Engineer: The target is a Pseudomonas contractile injection system protein of the VgrG/Pvc8 family: MPSQSELRYSFQPLVGKAAFEVVSFSLVEAVSQPFTLTLELVSYQSDIDFAQLLDQPVLFTVWRGERPLRYVHGLVSSFSQDETGFHRTRYKALVEPQLARAKLRSNWRIFQQKTVPQILELMLKRQGITQYEIGSVLDHQVREFCVQAGETDLDFLARLAAEADKTYRSAVHPKL

The starting design is a 69-residue minibinder: SKKELDEYGDEIASFFFQVFADELAKKNPELLQEAMEEMKKILKEYRETGSAEKFQKNLLRLFKELLDR

Predicted starting complex, target first:
């Protein structure tokens, strides 16, 4: 019997017009290590421009019904064509996370329904900082929609802390 | 859980934003502002319906449409 518990997979390039179906995948991940995602894909398109895929962003999702059970996004670090037939062409793709190389790099992020302390904690964890103190006097108001808009993580955190400090005065200091 | 669905929404929306925002801003800052307004609506609809596949498709459609202008 078909059921909503059956798994399906999608491989969505964000750039270009290529459309694929997933034949198989292997996701290798470990605690505190970047993942490696290897995929076998098929497409009716036999003339895919590899330049539109290499080093370009992609979203891979494992679905149960309409629920996304796992999702991985990254860059296509390798892509190759296996000629398999007259009507469908097989491809192999390797997807790796985009490494966060520059702490001063500008980023675009959205946070929904979070307080300033929650956003600060998420941002510090993203940077690998686990020993820190967040002052209890920071503004606890829930923000429906908070945007990091093309600014460095440091500038965003400073701006956010300053906005929250209008009622309270405290500082977040990493203990490294 | 609802917490996991919220985290998915923020993560995926931020990913799309990171991919397209600089290109939109260079093309026309008004397109970036429109993208932000439309993303807010898409995120609200996602929170209300819970339809993650529709959410992904709507995000992709939004950015591709704006870049085609």
């Amino acid at each position: 019997m078909p059921s909503q518990s059956e798994l399906r997979y999608s491989f969505q390039p964000l750039v270009g017009k290529a459309a694929f179906e997933v034949v198989s995948f292997s996701l290798v991940e470990a605690v505190s290590q970047p993942f490696t995602l290897t995929l076998e894909l098929v497409s009716y398109q036999s003339d895919i421009d590899f330049a539109q895929l290499l080093d370009q962003p992609v979203l891979f999702t494992v679905w149960r019904g309409e629920r996304p059970l796992r999702y991985v996004h990254g860059l296509v670090s390798s892509f190759s064509q296996d000629e398999t037939g007259f009507h469908r062409t097989r491809y192999k793709a390797l997807v790796e996370p985009q490494l966060a190389r520059a702490k001063l790099r500008s980023n675009w992020r959205i946070f929904q329904q979070k307080t300033v302390p929650q956003i600060l904690e998420l941002m510090l964890k993203r940077q690998g900082i686990t020993q820190y103190e967040i002052g209890s006097v920071l503004d606890h108001q829930v923000r429906e929609f908070c945007v990091q808009a093309g600014e460095t993580d440091l500038d965003f955190l400073a701006r956010l802390a300053a906005e929250a400090d209008k009622t309270y005065r405290s500082a977040v200091h990493p203990k490294l | 859980s609802k917490k996991e669905l919220d985290e998915y929404g923020d993560e995926i929306a931020s990913f799309f934003f990171q991919v397209f925002a600089d290109e939109l801003a260079k093309k026309n800052p008004e397109l970036l502002q429109e993208a932000m307004e439309e993303m807010k609506k898409i995120l609200k609809e996602y929170r209300e319906t819970g339809s993650a596949e529709k959410f992904q498709k709507n995000l992709l459609r939004l950015f591709k449409e704006l870049l085609d202008r």

How does it sit?

Analyst: Every structure and binding outcome here is a model's prediction, and none is an assay measurement. The binder's first helix lays Tyr8, Ile12, Phe15 and Val19 across a surface that includes the target's Leu14, Pro57, Leu59 and Tyr71. Its third helix meets target Trp63, and its second reaches target Trp108 and Phe145.

Engineer: Is binding gained or reduced with aspartate in place of Gln18 and arginine in place of Lys64? The old residues hydrogen-bond to the target backbone at Trp108 and Gly16, respectively.

Analyst: Neither; predicted binding is about the same, so the starting design remains the parent sequence. Both bonds survive, Asp18 adds a salt bridge to target Arg105, and Arg64 reaches the backbone of target Pro13. Lost packing on target Ile110 may offset those gains.

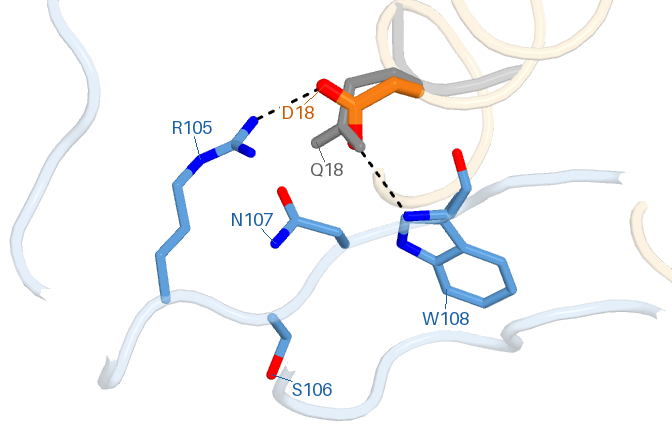
Aspartate in place of Gln18 near target Arg105 and Trp108, with the old side chain gray, the new one orange and target residues blue. Here and below, any dashes link polar atoms that lie close in one sampled model; the text goes by what most predictions agree on, which may be fewer bonds.

Engineer: How would a variant fare with serine in place of Ala52 and glutamine in place of Glu53? Both old residues touch target Trp63; Ala52 also meets target Pro68, and Glu53 pairs with target Arg8.

Analyst: Likely on par with the parent sequence, which stays. The packing persists, and Gln53 hydrogen-bonds to Arg8. A small side chain and a neutral polar partner seem adequate here.

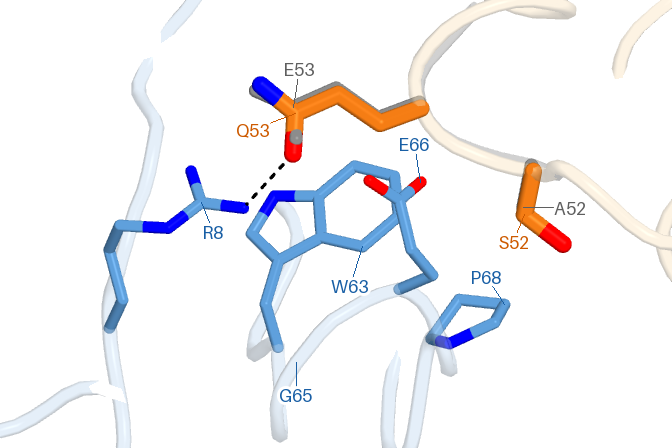
Serine in place of Ala52 and glutamine in place of Glu53, near target Arg8, Trp63 and Pro68.

Engineer: Would I get a better binder with aspartate in place of Gln18, tyrosine in place of Phe20, arginine in place of Ala21 and arginine in place of Lys64? Phe20 rests on target Leu14, Ala21 on target Trp108, and the others make those backbone bonds.

Analyst: Yes, a better predicted binder, and the new parent sequence. Tyr20 keeps the packing and hydrogen-bonds to Leu14's backbone. Asp18 pairs with target Arg101, while Arg21 bonds to the backbone of target Ser106 but sits near the like charge of target Arg105. Asp18 and Arg64 made little difference earlier, which points toward Tyr20 or Arg21 without isolating either.

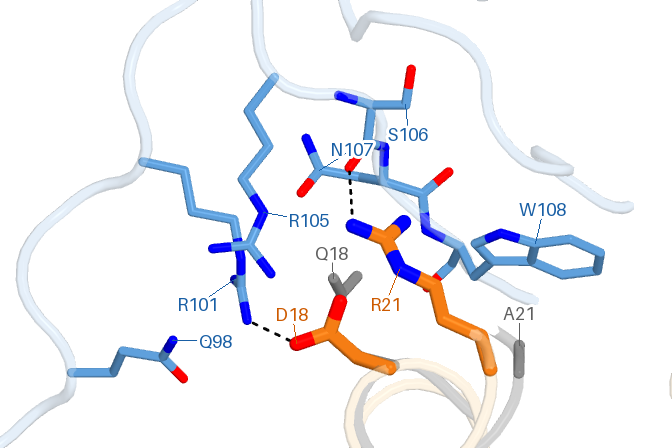
Aspartate in place of Gln18 and arginine in place of Ala21, near target Arg101, Arg105 and Trp108.

Engineer: Does tyrosine in place of Ser1, with leucine in place of Tyr8, weaken or strengthen binding? Ser1 grazes target Arg67; Tyr8 lies against target Pro68 and Tyr71.

Analyst: It weakens predicted binding sharply, and both are dropped. No reliable placement emerges. Leucine may be a poor substitute for a flat ring against proline and tyrosine, though Tyr1 could also be responsible.

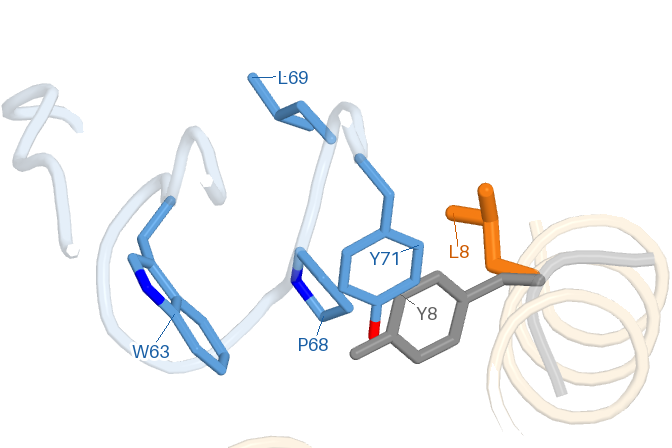
Leucine in place of Tyr8, near target Pro68 and Tyr71.

Engineer: Tell me whether affinity improves with tyrosine in place of Ser1, isoleucine in place of Ser14, tyrosine in place of Lys40 and threonine in place of Arg47. On the target, Ser1 brushes Arg67, Ser14 touches Arg109 and bonds to Ile110's backbone, Lys40 meets Phe145, and Arg47 meets Gln112 and Gln113.

Analyst: No, predicted affinity drops steeply, so the parent stands. The docking is uncertain. Isoleucine lacks serine's hydrogen-bonding hydroxyl, but Tyr1, shared with the previous variant, is also a suspect.

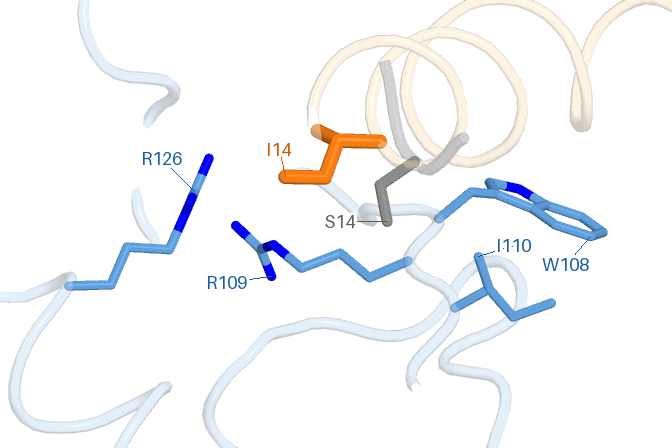
Isoleucine in place of Ser14, near target Arg109 and Ile110.

Engineer: Is binding gained or reduced with glutamate in place of Ala52 and serine in place of Glu53? Ala52 sits against target Trp63 and Pro68, and Glu53 against target Trp63 and Arg8.

Analyst: Reduced, in the prediction, and neither is kept. The model cannot place this variant confidently. Glutamate may be too large and charged for alanine's spot, and serine too short to reach Arg8 as glutamine did.

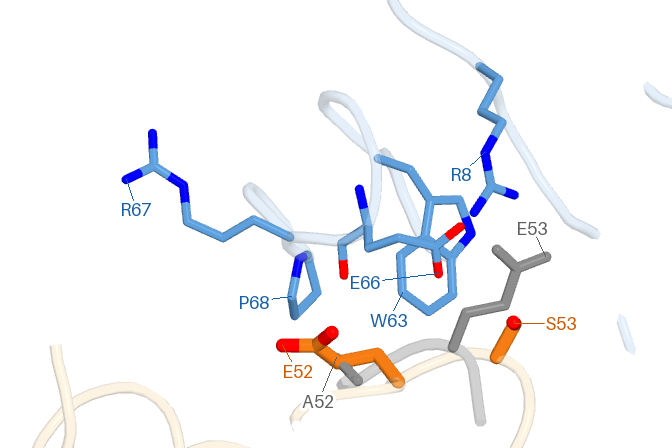
Glutamate in place of Ala52 and serine in place of Glu53, near target Arg8, Trp63 and Pro68.

Engineer: How would the binder fare with methionine in place of Asp22, which has no stable target contact in the parent?

Analyst: Likely better, and Met22 is carried forward. It makes no stable contact either. Binder Arg21 is no longer close to target Arg105, perhaps easing repulsion, but binder Asp10 loses contacts with target Phe111 and Gln112. The contacts offer no clear explanation.

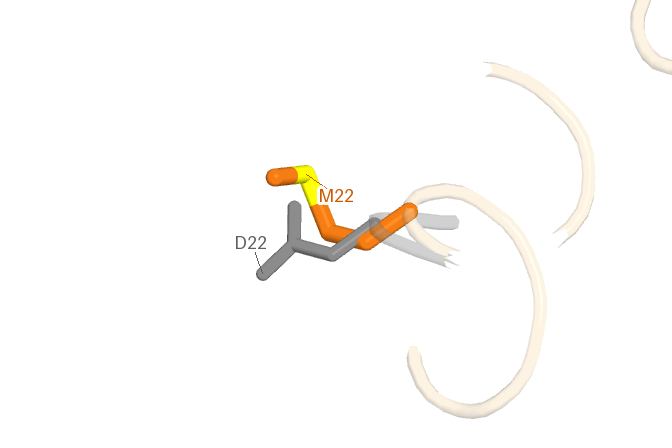
Methionine in place of Asp22, with no target residue close enough to draw.

Engineer: Would ordering phenylalanine in place of Leu43 and leucine in place of Ala52 give me a better binder? Leu43 touches target Gln112, and Ala52 target Trp63 and Pro68.

Analyst: No, a far worse one by prediction, with no trustworthy pose; both are discarded. Crowding at binder position 52 would fit the glutamate and serine results, although Phe43 may contribute.

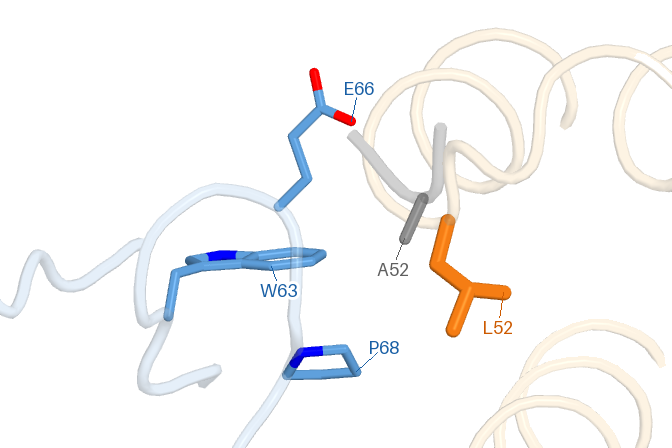
Leucine in place of Ala52, near target Trp63 and Pro68.

Engineer: Does binding weaken or strengthen with aspartate in place of Glu7, phenylalanine in place of Tyr20, tyrosine in place of Ser51 and asparagine in place of Leu60? On the target, Glu7 skims Tyr71, Tyr20 bonds to and rests on Leu14, Ser51 skims Glu66, and Leu60 meets Gln12.

Analyst: It is predicted to weaken greatly, so none is kept. The binder finds no dependable position. Phenylalanine cannot make Tyr20's hydrogen bond, and asparagine offers less nonpolar surface than leucine, but their effects cannot be separated from the rest.

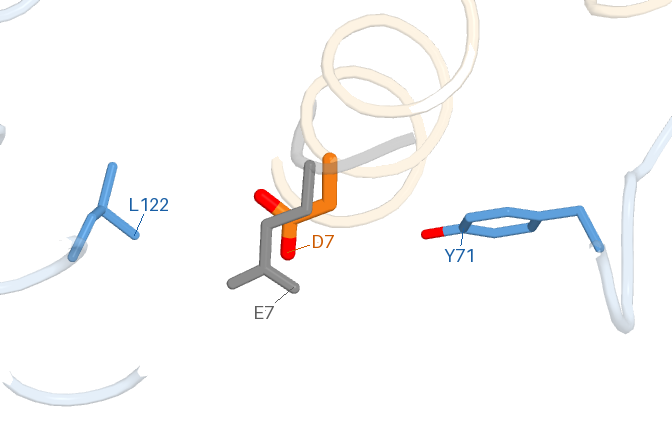
Aspartate in place of Glu7, near target Tyr71 and Leu122.

Engineer: Does affinity improve with glutamine in place of Ala13 and tyrosine in place of Phe15? Ala13 just reaches target Ile110; Phe15 nestles among target Leu14, Pro57, Val58 and His73.

Analyst: No, computed affinity falls sharply, and the parent stays. The bound arrangement is unresolved. A hydroxyl may fit badly in Phe15's largely nonpolar site, though the larger Gln13 could matter too.

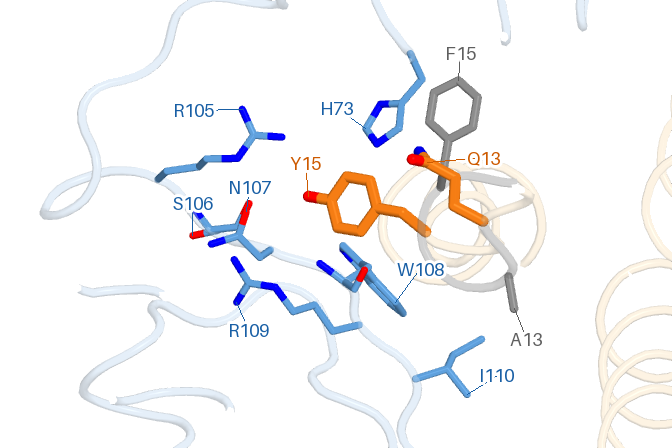
Glutamine in place of Ala13 and tyrosine in place of Phe15, near target His73, Trp108 and Ile110.

Engineer: Is binding gained or reduced with methionine in place of Glu11 and glutamate in place of Arg64? Glu11 lies on target Tyr71 and hydrogen-bonds to target His73; Arg64 bonds to the target backbone at Pro13 and Gly16.

Analyst: Greatly reduced, the model predicts, and both are dropped. The binder shifts, with Met11 only grazing target Tyr71 and Glu64 target Lys17. Losing the hydrogen bonds at both sites is the likely cause: glutamate cannot donate to backbone carbonyls as arginine can.

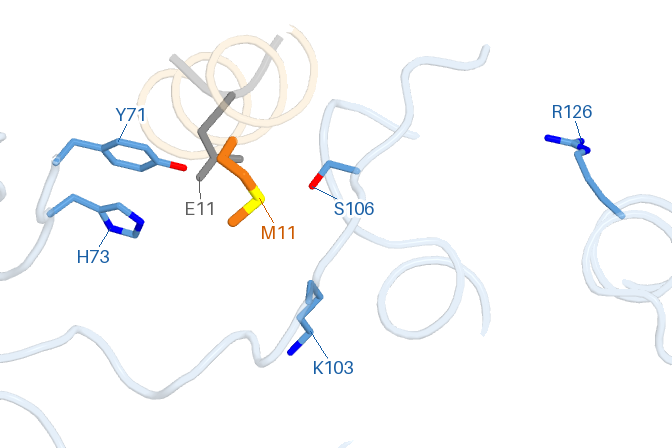
Methionine in place of Glu11, near target Tyr71 and His73.

Engineer: How would it fare with glutamate in place of Leu5 and threonine in place of Phe16? Leu5 brushes target Arg67 and Pro68; Phe16 covers target Leu14 and Leu59.

Analyst: Likely worse than the parent, which stays. Neither new residue holds a contact, and gains elsewhere, such as binder Met36 against target Trp108, don't compensate. Threonine is probably too small to cover those leucines.

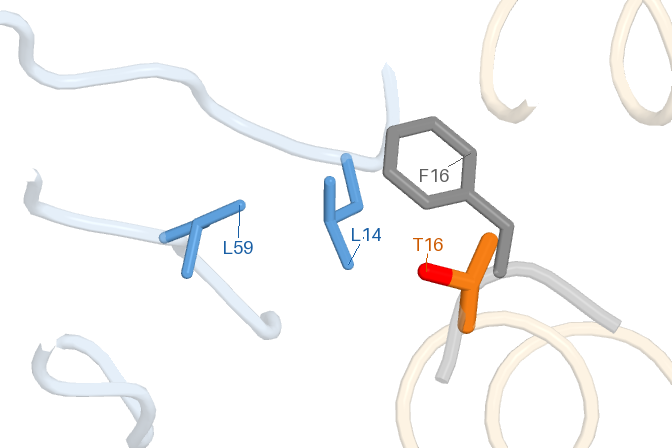
Threonine in place of Phe16, near target Leu14 and Leu59.

Engineer: Would alanine in place of Arg21 and lysine in place of Ser51 give a better binder? Arg21 leans on target Trp108, and Ser51 lightly touches target Glu66.

Analyst: Yes, a better predicted binder, which becomes the parent sequence. The pose moves, Ala21 has no lasting contact, and Lys51 only skims Glu66. Opposite charges might help there, but the contacts don't establish why it improves.

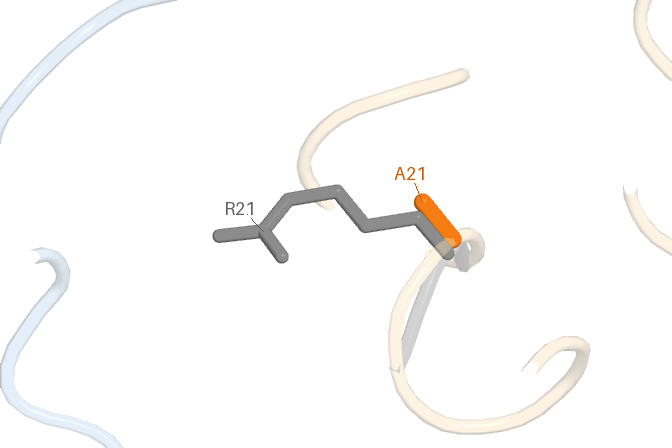
Alanine in place of Arg21, with no target residue close enough to draw.

Engineer: Does binding weaken or strengthen with leucine in place of Val19, histidine in place of Met36, asparagine in place of Lys51 and tyrosine in place of Gln56? On the target, Val19 touches Leu14 and Pro57, Met36 touches Ala158, and Lys51 grazes Glu66. Gln56 lies against target Leu59 and Trp63 and bonds to target Thr61.

Analyst: It weakens greatly in the model, leaving the parent unchanged. No convincing pose appears. Larger side chains at binder positions 19 and 56 may overfill close-fitting sites, though no substitution is isolated.

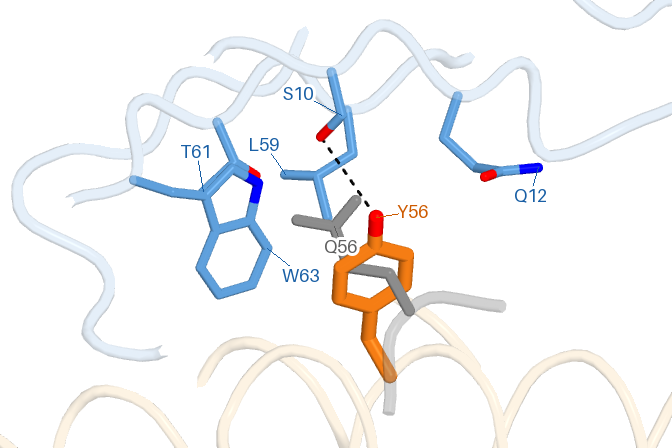
Tyrosine in place of Gln56, near target Leu59, Thr61 and Trp63.

Engineer: Tell me whether affinity improves with aspartate in place of Asn28 and histidine in place of Leu43. Neither old residue now holds a target contact.

Analyst: Yes, predicted affinity improves, and both join the parent sequence. The binder repositions, yet neither new residue engages the target consistently, so direct contacts don't explain the gain.

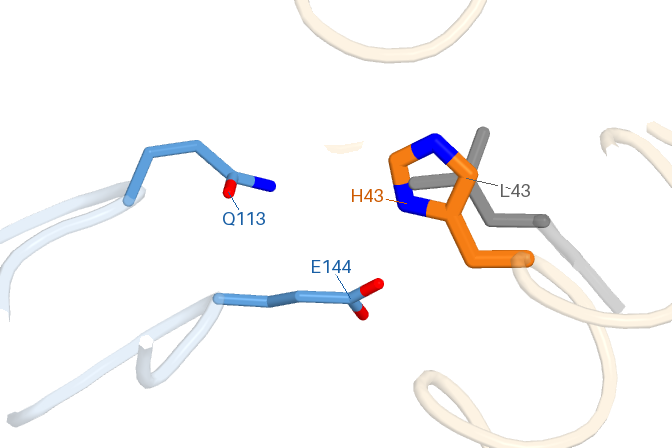
Histidine in place of Leu43, near target Gln113 and Glu144.

Engineer: Is binding gained or reduced with just asparagine in place of Arg64, which bonds to the target backbone at Pro13 and Gly16?

Analyst: Predicted binding is reduced, so Arg64 stays. The pose shifts, and Asn64 merely brushes target Leu14. This loop seems to need a long, positively charged hydrogen-bond donor, consistent with lysine serving earlier and glutamate losing the bonds.

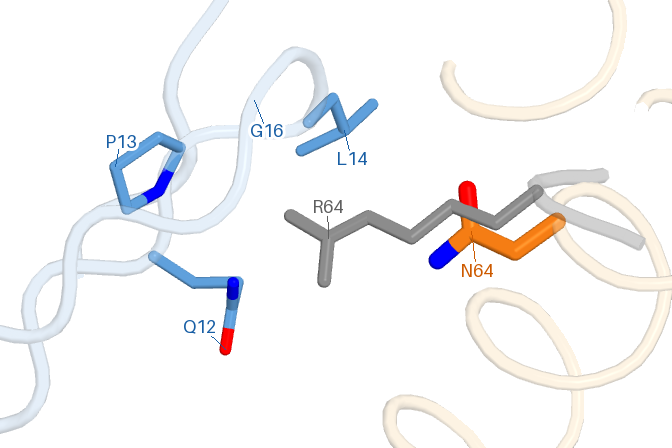
Asparagine in place of Arg64, near target Pro13, Leu14 and Gly16.

Engineer: How would it fare with lysine in place of Glu4, arginine in place of Ala13, glutamine in place of Glu53 and lysine in place of Leu60? Glu4 pairs with target Arg67, Ala13 has no regular contact, Glu53 meets target Arg8 and Trp63, and Leu60 meets target Gln12.

Analyst: Likely far worse, and none is kept. The binder moves, Lys4 loses the salt bridge, and Arg13 finds no partner. Gln53 still bonds to Arg8. Lys60 touches target Gln12 and Leu14 and bonds to the backbone of target Pro13, a bond binder Arg64 loses. Added positive charge may suit this arginine-bearing surface poorly.

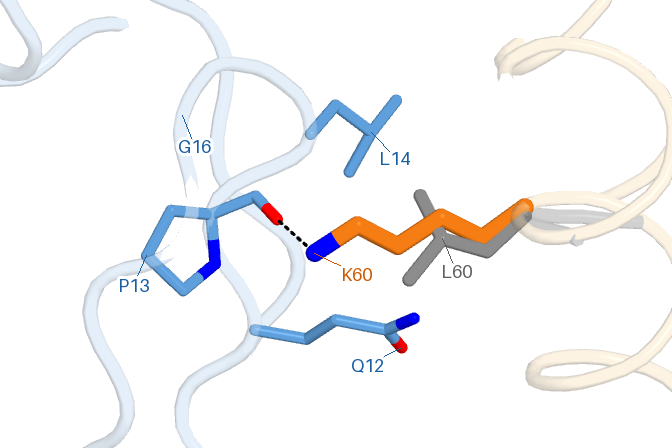
Lysine in place of Leu60, near target Gln12, Pro13 and Leu14.

Engineer: Would I get a better binder with glutamine in place of Glu7, threonine in place of Lys40, lysine in place of Arg47 and serine in place of Ala52? Glu7 skims target Tyr71, Lys40 and Arg47 now lack firm contacts, and Ala52 touches target Trp63 and Pro68.

Analyst: No, a worse predicted binder, so the parent stands. The pose shifts, but these positions keep the same contacts or lack of them, leaving the loss unexplained.

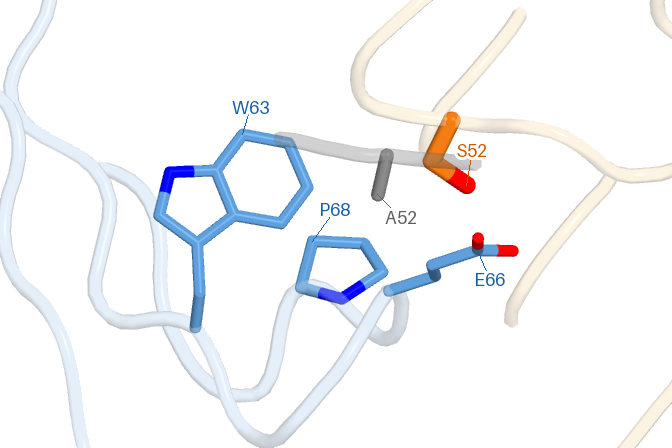
Serine in place of Ala52, near target Trp63 and Pro68.

Engineer: Which design is best overall?

Analyst: The one carrying Asp18, Tyr20, Met22, Asp28, His43, Lys51 and Arg64: SKKELDEYGDEIASFFFDVYAMELAKKDPELLQEAMEEMKKIHKEYRETGKAEKFQKNLLRLFRELLDR

It is predicted to bind far better than the start, with a confidently modelled interface.

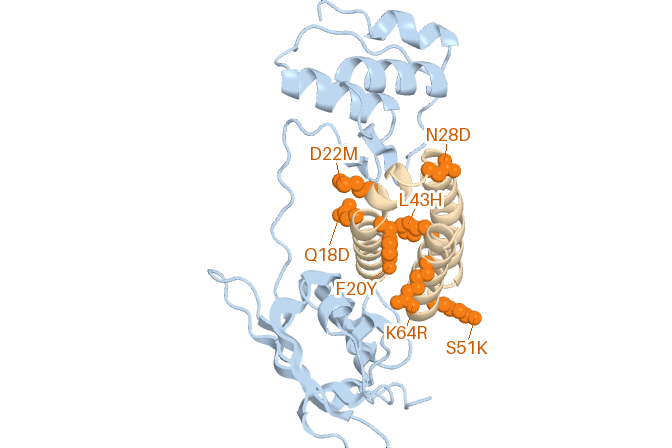
The final complex, with the target pale blue, the binder pale orange and side chains that differ from the start as orange spheres.

Engineer: What does this target want from a binder?

Analyst: The predictions favor nonpolar cover over target Leu14, Pro57 and Leu59, supplied by binder Ile12, Phe15, Phe16 and Val19. They favor aromatic rings at binder positions 8, against target Pro68 and Tyr71, and 20, where tyrosine also bonds to the target backbone. Binder Phe17 and Leu60 add packing on target Val147 and Gln12.

Around that patch, they favor binder Glu4 for target Arg67, Glu11 for target His73, Gln56 for target Thr61, and glutamate or glutamine at binder position 53 for target Arg8. Binder position 52 appears to need a small side chain, and 64 a long, basic donor.

They disfavor shortening binder Arg64 and, less certainly because those substitutions came in groups, enlarging Ala52 or Gln56, adding a hydroxyl to Phe15, shrinking Tyr8 or Phe16, and reversing Glu4's charge.